An antibody that is to hold this target, a DUF5062 domain-containing protein from the Alteromonadaceae, a family of marine bacteria, faces a mixed surface. Much of the site lies on helices, and the rest is loop. Lysine and arginine give it positive charge, asparagines and an aspartate offer polar groups, and a few valine, leucine and tyrosine side chains provide nonpolar ground between them. A binder must cover the greasy parts without stranding the polar ones, and must keep its own charges where the surface can accept them. The binder is an antibody Fv, made of a heavy-chain variable domain (VH) and a light-chain variable domain (VL).

Everything here is computed, not measured: the structures are models, and each effect on binding is a judgement drawn from how a structure prediction model rated the interface.

Target sequence: MKKLKNEQQLLKMAISVGETYAKNRGYDGFSQTMGQKEKVEIIYRLLVNDKLITALGNDSEDLLSMKHRLAVWIKNKLPANHALLK
Starting Fv, VH and VL: VH: QVQLVQSGAEVKKPGASVKVSCKASGYTFTYALFHWVRQAPGQGLEWMGTIDTVYGTTNYAQKFQGRVSMTRDTSTSTVYMELSSLRYEDTAVYYCARVEGEEVNGIILPPESRLDYWGQGTLVTVSS VL: QSVLTQPASVSGSPGQSITISCTGTSSDIFPGFYVSWYQQHPGKAPKLMIYENNKRASGVSSRFSGSKSGNTASLTISGLQAEDEADYYCFSVGSGMQGVFGGGTKLTVL

Predicted complex (target, then binder):
């Protein structure tokens, strides 16, 4: 798995956009005390459930791989000239 | 205001295909999700699938997988639904409906399930 | 393959309140998905009445209200009027972005 340029910043954006997506979908289960691990897992599973991203294989469903999938998800939606893609 | 105008009624034979158009006006075509919904005579509404205008992404109801194709033409603000291998039970009024898209942090998100604008419907009759 | 179950018909007298239910199965719907409601008069396209469970669409009378608890959504029409006689459908977008309509409810005003 090749790490993306600015992957941590892409991930931060993916979590923010993913929370908004989930709320707009009708999900209200995020709490203010919820850690990043839990948020990533919820967003990942919602996006897979909605077929917006491809599921990891059963043996590859670790937190680092989920974070990478979310970062790739946002990368693929940004315009090519976006600062995070340079 | 947004207005959706669909193509006219069609009569088709079993085994043929039909392509229904839905032209949007009064709206910028870049931020919408279109649903196709049909209603057989005396029956309820049946969801067929969606196409988004930004990425051209389609999502079909399992029942129609393999028989339905949805496309868009951004230059004419038109979406299309083509249903192939027609059968008598495909006789129905076919509607397009539109959901307003959202932009969040420069990302266009899939719109929520709010069908706020509907076309007038297109009657497709499958008859021998 | 989600199913939303509605009663086939409901009736009420002018001025009464009625409620139409819409029940999904927990196995077919991701918890928290929004429900919307549509009114359809004979020969007409459906019209959005309620979205996001309980929000009225623009121009819809305050006599219409919606709610959702668990897997059951409800459309309530207060102060029933003759023009409310129509078919009513609930709709939700479930897993895999699969839309599903309820079977529809014919409202008769007696």
């Amino acid at each position: 798995m090749k790490k993306l340029k600015n992957e941590q910043q892409l991930l931060k954006m993916a979590i923010s956009v993913g929370e908004t997506y989930a709320k707009n979908r009708g999900y209200d289960g995020f709490s203010q005390t919820m850690g990043q691990k839990e948020k990533v897992e919820i967003i990942y599973r919602l996006l897979v459930n909605d077929k917006l991203i491809t599921a990891l294989g059963n043996d590859s469903e670790d937190l680092l791989s989920m974070k990478h999938r979310l970062a790739v998800w946002i990368k693929n939606k940004l315009p090519a000239n976006h600062a995070l893609l340079k | 205001q947004v207005q959706l105008v669909q193509s006219g009624a069609e009569v088709k034979k079993p085994g043929a295909s039909v392509k229904v158009s839905c032209k949007a006006s009064g709206y910028t075509f870049t931020y919408a999700l279109f649903h196709w919904v049909r209603q057989a005579p005396g029956q309820g509404l049946e969801w067929m699938g969606t196409i988004d205008t930004v990425y051209g992404t389609t999502n079909y109801a399992q029942k129609f997988q393999g028989r339905v194709s949805m496309t868009r033409d951004t230059s004419t603000s038109t979406v299309y639904m083509e249903l192939s291998s027609l059968r008598y039970e495909d006789t129905a009024v076919y509607y397009c409906a539109r959901v307003e898209g959202e932009e969040v942090n420069g990302i266009i998100l899939p719109p929520e399930s709010r069908l706020d604008y509907w076309g007038q419907g297109t009657l497709v009759t499958v008859s021998s | 393959q989600s199913v939303l179950t509605q009663p086939a018909s409901v009736s009420g007298s002018p001025g009464q309140s009625i409620t139409i239910s819409c029940t999904g199965t927990s196995s077919d719907i991701f918890p928290g998905f929004y429900v919307s409601w549509y009114q359809q008069h004979p020969g007409k396209a459906p019209k959005l009445m309620i979205y996001e469970n309980n929000k009225r669409a623009s121009g819809v009378s305050s006599r219409f209200s919606g709610s959702k608890s668990g897997n059951t959504a409800s459309l309530t029409i207060s102060g029933l009027q003759a023009e409310d006689e129509a078919d009513y459908y609930c709709f939700s977008v479930g897993s895999g972005m699969q839309g599903v309509f309820g079977g529809g409810t014919k409202l008769t005003v007696l």

Residues are numbered sequentially along each chain as shown, not by an antibody numbering scheme.

In the starting model, the third CDR loop of VH lies over the nonpolar ground. Ile107 of VH contacts target Val17, Lys77 and Leu78, while Leu109 of VH covers Val17, Thr20 and Tyr21. Nearby, VH Val104 rests on Thr20, VH Pro110 on Tyr21, and VH Glu102 hydrogen-bonds to Asn24. VL handles the more polar side. Its Tyr34 hydrogen-bonds to the backbone of Lys23 and lies against Asn24, Arg25 and Gly26. The backbones of VL Val93 and Gly94 hydrogen-bond to Arg25, and VL Ser95 and Gly96 hydrogen-bond to Asn49. This design is the first baseline.

The first variant combines Ser95Ala and Gly96Asp, neighbours in the third CDR loop of VL. It is predicted to impair binding severely, and the baseline stays. Before the edits, Ser95 hydrogen-bonds to target Asn49, and Gly96 pairs with the same residue backbone to backbone. Afterwards the model no longer places either residue reliably. One plausible reason is that Asp96 brings a negative charge close to the target's Asp50, but the pair does not show which edit matters more.

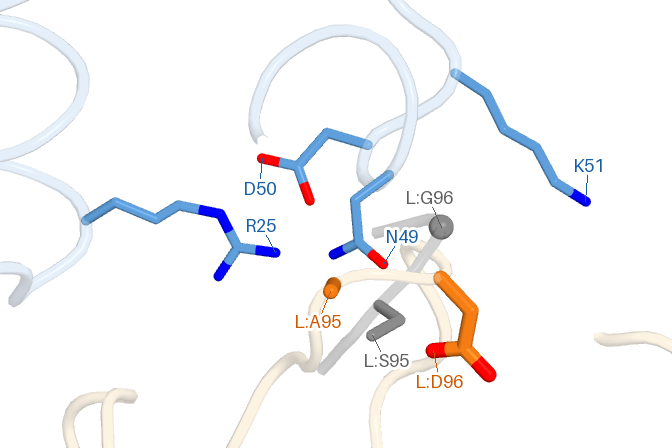
Ser95Ala and Gly96Asp in VL, laid onto the earlier design's pose, with the old side chains in gray, the new ones in orange and target Arg25, Asn49, Asp50 and Lys51 in blue. Throughout, dashed lines are the polar contacts of just the one model drawn; the discussion ignores those that don't recur across predictions.

Glu102Lys in the third CDR loop of VH is joined with Phe33Leu in the first CDR loop of VL. Predicted binding stays about level, and the baseline is kept. Glu102 gives up its hydrogen bond to target Asn24, and Lys102 only grazes that residue. Phe33 lies against Arg25, whereas the smaller Leu33 hardly reaches it. VH Tyr55 meanwhile settles against Lys77. Perhaps the lost contacts contribute little, or perhaps the new one offsets them; the pair cannot tell these apart.

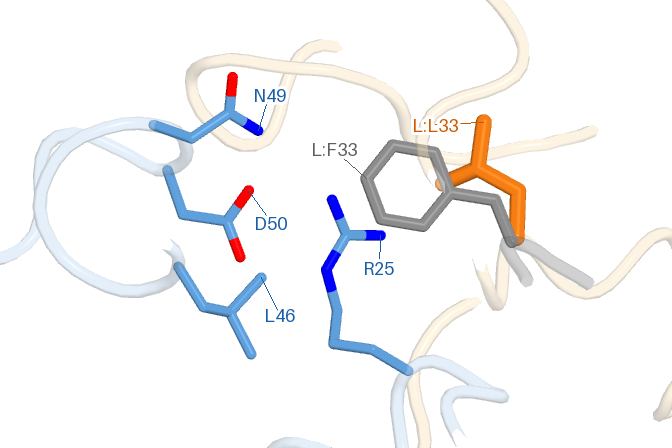
Phe33Leu in VL, near target Arg25, Leu46, Asn49 and Asp50.

In the next variant, Tyr55Asp in the second CDR loop of VH accompanies Tyr34Trp in the first CDR loop of VL. The predicted effect is negative, so the baseline does not change. The contacts do not readily explain this. Trp34 still hydrogen-bonds to the backbone of target Lys23, adds a similar bond to Asn24, and keeps its contact with Asn24, Arg25 and Gly26. Residue 55 of VH sits at the fringe of Lys77 both before and after. Elsewhere VH Asn105 gains a hydrogen bond to Ser16 and VH Glu112 meets Arg25, while VH Pro110 leaves Tyr21.

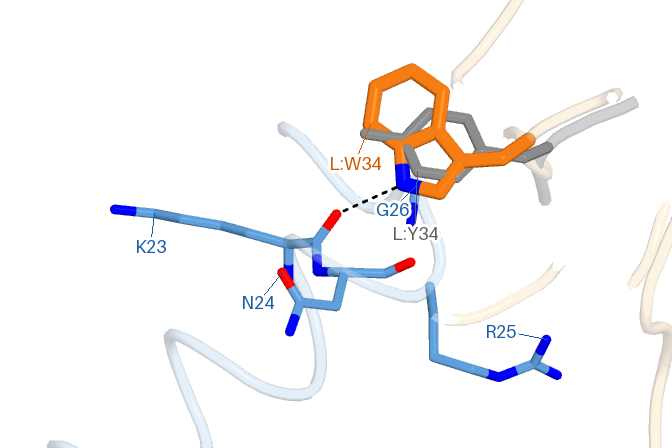
Tyr34Trp in VL, with target Lys23, Asn24, Arg25 and Gly26.

Val104Thr and Ile107Lys both fall in the third CDR loop of VH. With them the modelled interaction gets much weaker, and the variant is set aside. In the baseline, Val104 rests on target Thr20 and Ile107 nestles against Val17, Lys77 and Leu78; in the variant neither replacement has a dependable position. Lys107 would put a positive charge on nonpolar ground and beside the target's own Lys77, a likely source of trouble, although Val104Thr may share in the loss.

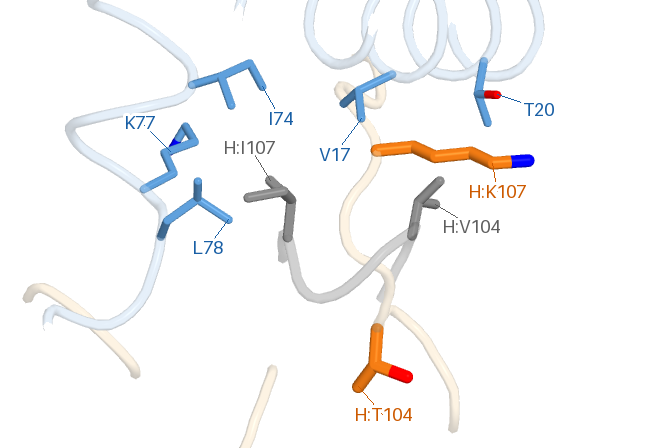
Val104Thr and Ile107Lys in VH, laid onto the earlier design's pose, with target Val17, Thr20, Ile74, Lys77 and Leu78.

Tyr34Glu and Gly94Ser change the first and third CDR loops of VL. Together they are predicted to diminish binding sharply, leaving the baseline in place. Tyr34 had hydrogen-bonded to the backbone of target Lys23 and covered Asn24, Arg25 and Gly26, while the backbone of Gly94 had bonded to Arg25. Neither new residue is placed with confidence. Glutamate's charge might seem welcome near lysine and arginine, but it lacks the aromatic surface of tyrosine, which may be the greater need. The part played by Gly94Ser remains open.

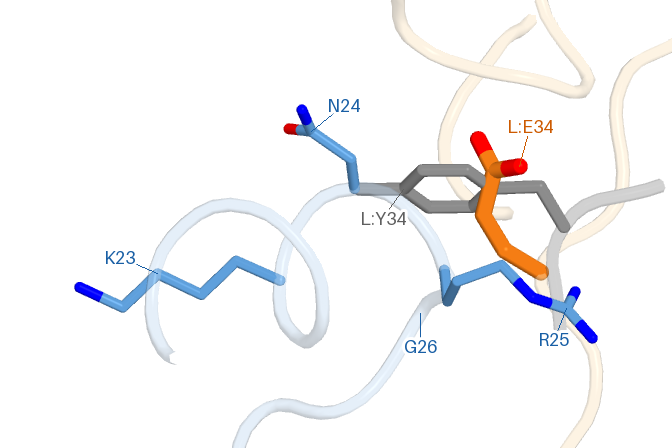
Tyr34Glu in VL, with target Lys23, Asn24, Arg25 and Gly26.

Phe33Val in the first CDR loop of VL is paired with Met97Leu in the third. This variant is predicted to improve binding, and it becomes the new baseline with both edits. Val33 makes only marginal contact with target Arg25 and Gly26, where Phe33 had lain against Arg25. Met97 had touched Asp50 alone; Leu97 touches Arg25, Asp50 and Leu52. A nonpolar side chain meeting Leu52 is a sensible match and may help, though the two edits are not separated. VH Asn105 also gains a hydrogen bond to Ser16.

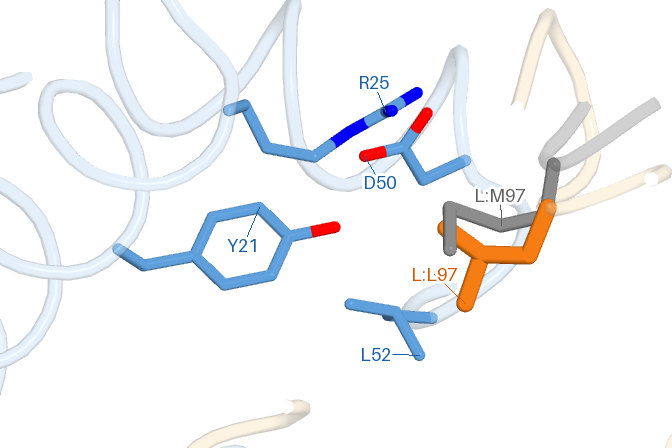
Met97Leu in VL, with target Tyr21, Arg25, Asp50 and Leu52.

On this baseline, Tyr55Leu in the second CDR loop of VH is combined with Ile107Leu in the third. Predicted binding drops steeply, and the edits are not kept. The contact list gives no warning of it: Leu107 still reaches target Val17, Lys77 and Leu78, just as Ile107 does, and Leu55 even touches Lys77 more fully than Tyr55 had. Leucine and isoleucine are equally greasy but differently shaped, so fit may matter here. Loss of the tyrosine's polar hydroxyl is another possibility.

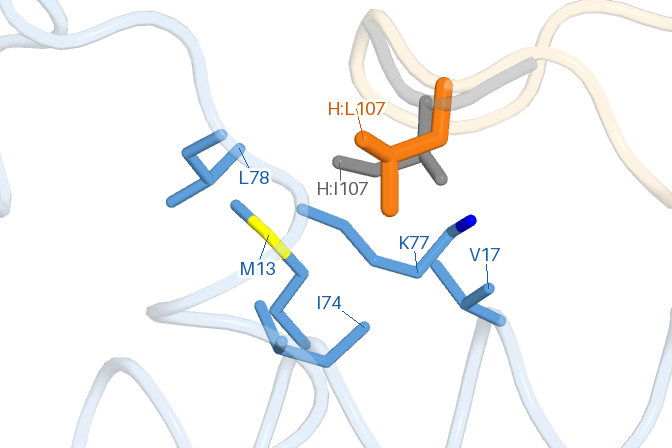
Ile107Leu in VH, with target Met13, Val17, Ile74, Lys77 and Leu78.

Tyr34His and Gly96Tyr again alter the first and third CDR loops of VL. Their combined predicted effect is strongly negative, and the baseline stands. Tyr34 in the baseline hydrogen-bonds to the backbone of target Lys23, covers Asn24, Arg25 and Gly26, and also pairs with Arg25 through its backbone. His34 bonds instead to the backbone of Asn24 and loses Arg25. Gly96 gives up its backbone pairing with Asn49, and Tyr96 lies on Lys51. The smaller ring at 34 and the large side chain in place of glycine could each contribute.

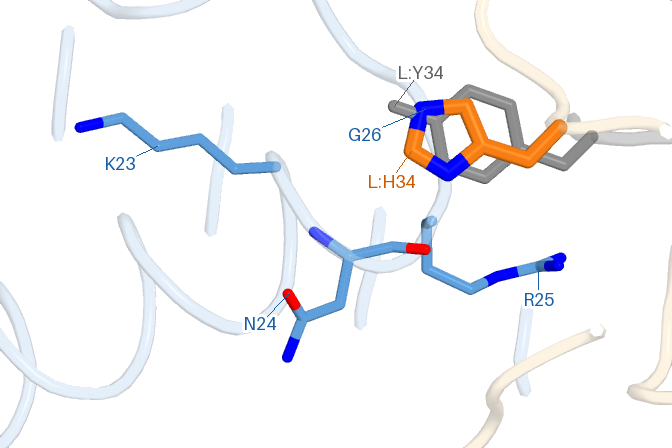
Tyr34His in VL, with target Lys23, Asn24, Arg25 and Gly26.

Pro111Leu in the third CDR loop of VH comes with Gly32Asn in the first CDR loop of VL. The modelled interaction gets stronger, and both edits pass into the baseline. Pro111 had no lasting contact with the target, but Leu111 rests against Asn24. Asn32 remains at the margin, close to Gly26 and Arg25, and no longer brushes Tyr27 as Gly32 did. VH Pro110 loses its contact with Tyr21. The added contact from Leu111 may help, but Gly32Asn cannot be ruled out as a contributor.

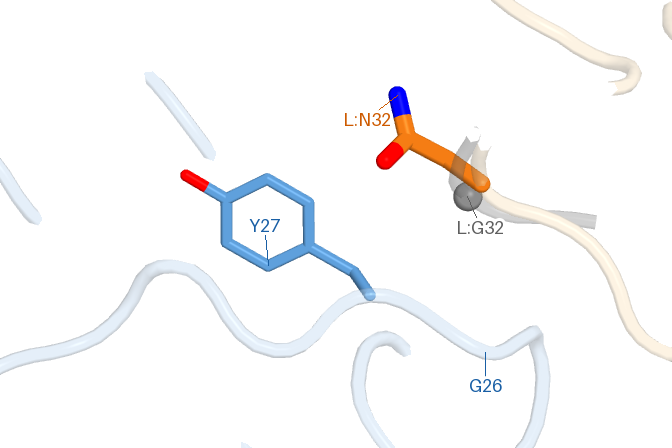
Gly32Asn in VL, with target Gly26 and Tyr27.

Ile107Trp and Leu109Asp fall together in the third CDR loop of VH. The variant is predicted to weaken binding greatly, so it is not adopted. Ile107 had covered target Val17, Lys77 and Leu78, and Leu109 had covered Val17, Thr20 and Tyr21; the model now gives neither replacement a trustworthy placement. Asp109 would set a charge against largely nonpolar neighbours, a probable cost, while Trp107 is much bulkier than isoleucine.

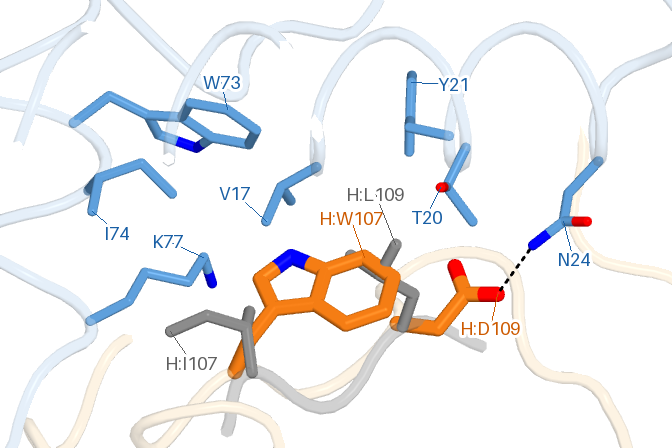
Ile107Trp and Leu109Asp in VH, with target Val17, Thr20, Tyr21, Asn24, Trp73, Ile74 and Lys77.

The same positions in VH now carry Ile107Tyr and Leu109Val. Once more binding is predicted to suffer heavily, and the baseline is unchanged. Tyr107 retains target Val17 and Lys77 but loses Leu78. Val109 keeps Tyr21 and gives up Val17 and Thr20. Valine is nonpolar but shorter than leucine, so reduced coverage is a reasonable explanation for part of the drop.

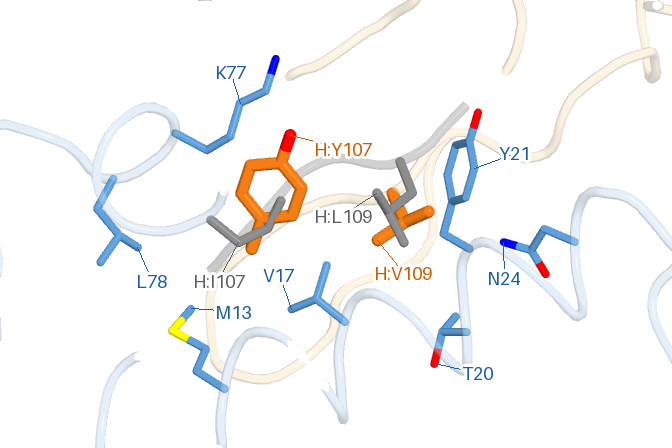
Ile107Tyr and Leu109Val in VH, with target Met13, Val17, Thr20, Tyr21, Asn24, Lys77 and Leu78.

Pro110Phe and Leu111Ile sit side by side in the third CDR loop of VH. They are predicted to boost binding, and the baseline now includes both. Yet the contacts hardly account for the gain. Phe110 skims target Asn24 much as Pro110 did, Ile111 rests on Asn24 as Leu111 did, and VH Glu102 actually loses its hydrogen bond to that residue. The benefit may lie in how the loop is held, which the contact list does not show.

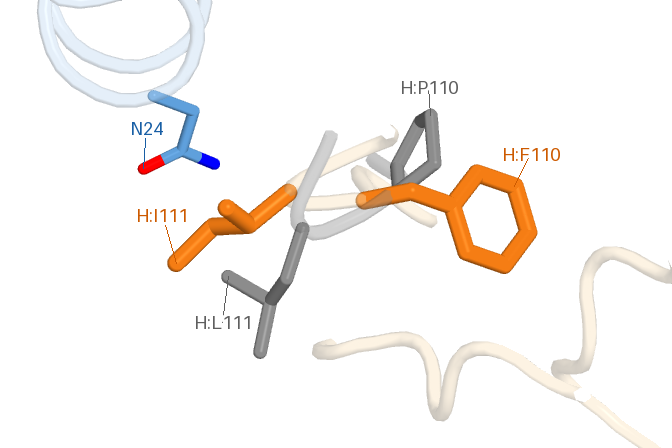
Pro110Phe and Leu111Ile in VH, with target Asn24.

Asn105Asp in the third CDR loop of VH is tried with Gly94Thr in the third CDR loop of VL. The prediction barely moves, and the baseline is retained. Asp105 keeps the hydrogen bond to target Ser16, and Thr94 keeps its backbone hydrogen bond to Arg25. VL Ser95 loses its bond to the backbone of Asn49. The preserved contacts are consistent with the level result, since aspartate, like asparagine, can hydrogen-bond to serine.

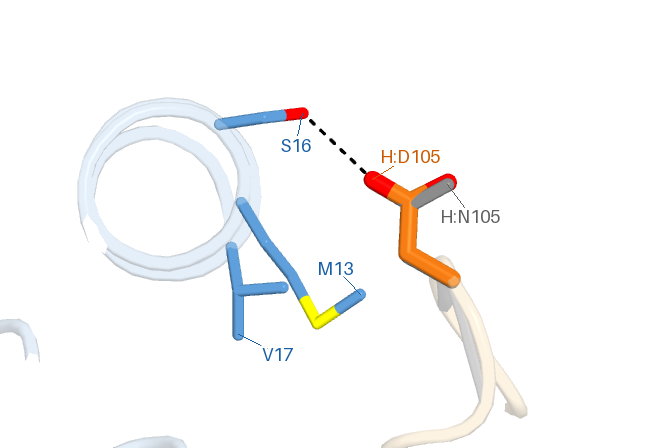
Asn105Asp in VH, with target Met13, Ser16 and Val17.

Leu109Phe in the third CDR loop of VH is joined with Ser95Thr in the third CDR loop of VL. The predicted effect is negative and large; the baseline remains. Phe109 still covers target Val17, Thr20 and Tyr21, but VH Val104 leaves Thr20 and VH Asn105 loses Ser16. Thr95 lies against Asn49 without the hydrogen bonds that Ser95 makes to its side chain and backbone. The bulk of phenylalanine may disturb its neighbours, though the pair leaves this unproven.

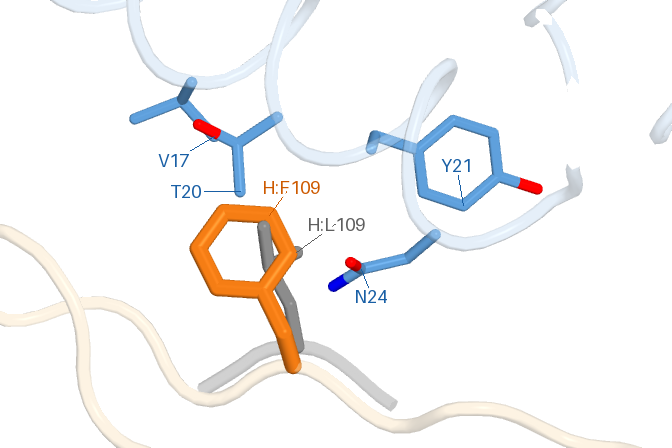
Leu109Phe in VH, with target Val17, Thr20, Tyr21 and Asn24.

Ser95Arg and Leu97Pro both change the third CDR loop of VL. Binding is predicted to deteriorate markedly, and neither edit is carried forward. Arg95 merely skirts target Arg25, Asn49 and Asp50, having lost the serine's hydrogen bonds to Asn49. Pro97 holds on to Asp50 but not to Arg25 or Leu52. A large, positively charged side chain close to Arg25 is a likely liability, and the reduced nonpolar contact at 97 may add to it.

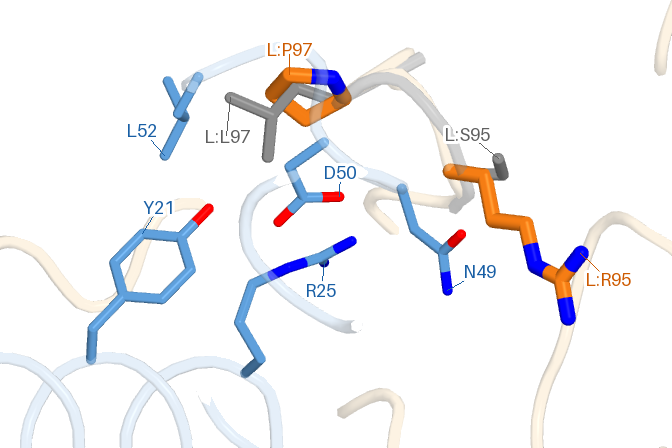
Ser95Arg and Leu97Pro in VL, with target Tyr21, Arg25, Asn49, Asp50 and Leu52.

Ile29Val in the first CDR loop of VL is combined with Ser95Ala in the third. Predicted binding is essentially unchanged, and the baseline is kept. Ile29 had rested on target Asn49, but the shorter Val29 finds no stable contact. Ala95, without a hydroxyl, loses the hydrogen bonds to Asn49 and only skims Arg25, Asn49 and Asp50. Together these losses cost little in the prediction, which suggests that neither contact is indispensable here, unless one edit masks the other.

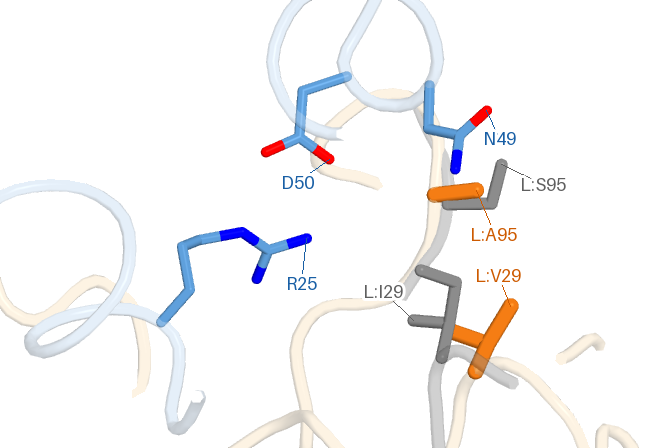
Ser95Ala and Ile29Val in VL, with target Arg25, Asn49 and Asp50.

The overall best design is therefore the baseline that carries Pro110Phe and Pro111Ile in VH, with Gly32Asn, Phe33Val and Met97Leu in VL. It is predicted to bind far better than the starting design, and its modelled interface is confident. In that model VH Tyr55 lies on target Lys77 and hydrogen-bonds to its backbone, and VL Asn32 contacts Tyr27 and pairs with it backbone to backbone.

Best design, VH and VL: VH: QVQLVQSGAEVKKPGASVKVSCKASGYTFTYALFHWVRQAPGQGLEWMGTIDTVYGTTNYAQKFQGRVSMTRDTSTSTVYMELSSLRYEDTAVYYCARVEGEEVNGIILFIESRLDYWGQGTLVTVSS VL: QSVLTQPASVSGSPGQSITISCTGTSSDIFPNVYVSWYQQHPGKAPKLMIYENNKRASGVSSRFSGSKSGNTASLTISGLQAEDEADYYCFSVGSGLQGVFGGGTKLTVL

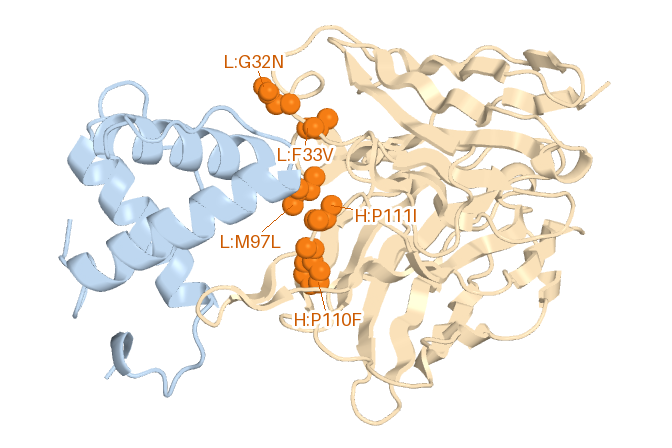
The whole complex of the best design, with the target in pale blue, the binder in pale orange and the side chains that differ from the start as orange spheres.

What the predictions favor is a nonpolar VH loop set beside a VL surface that combines an aromatic side chain with backbone hydrogen bonds. At VH 107, facing target Val17, Lys77 and Leu78, isoleucine is preferred: lysine, leucine, tryptophan and tyrosine all appear in strongly weakened variants. At VH 109, over Val17, Thr20 and Tyr21, leucine holds the same standing against aspartate, valine and phenylalanine. Every one of these edits had a partner, so the pattern is suggestive, not proof for any single substitution. Matching contacts alone are no guarantee, as Ile107Leu and Leu109Phe show.

On the VL side, tyrosine at 34 suits the stretch from Lys23 to Gly26; tryptophan, glutamate and histidine all occur in weaker pairs. Glycine at 96, pairing with Asn49, is best left alone on present evidence, since aspartate and tyrosine there both accompany large losses. Leucine at 97 belongs to an improving pair and reaches Leu52, whereas proline appears in a poor one. Small nonpolar side chains at 33 are acceptable.

Other positions look more forgiving. Ser95 can become alanine alongside Ile29Val with little predicted change, but threonine and arginine there come with large losses. Asparagine or aspartate at VH 105 can serve Ser16, and the bond from VH Glu102 to Asn24 seems dispensable. Phenylalanine at VH 110, isoleucine at VH 111 and asparagine at VL 32 come from improving pairs, with their separate shares unresolved. Above all, the predictions advise against placing charge on the nonpolar patch under VH 107 and 109, and against bulky or charged replacements where VL meets Asn49.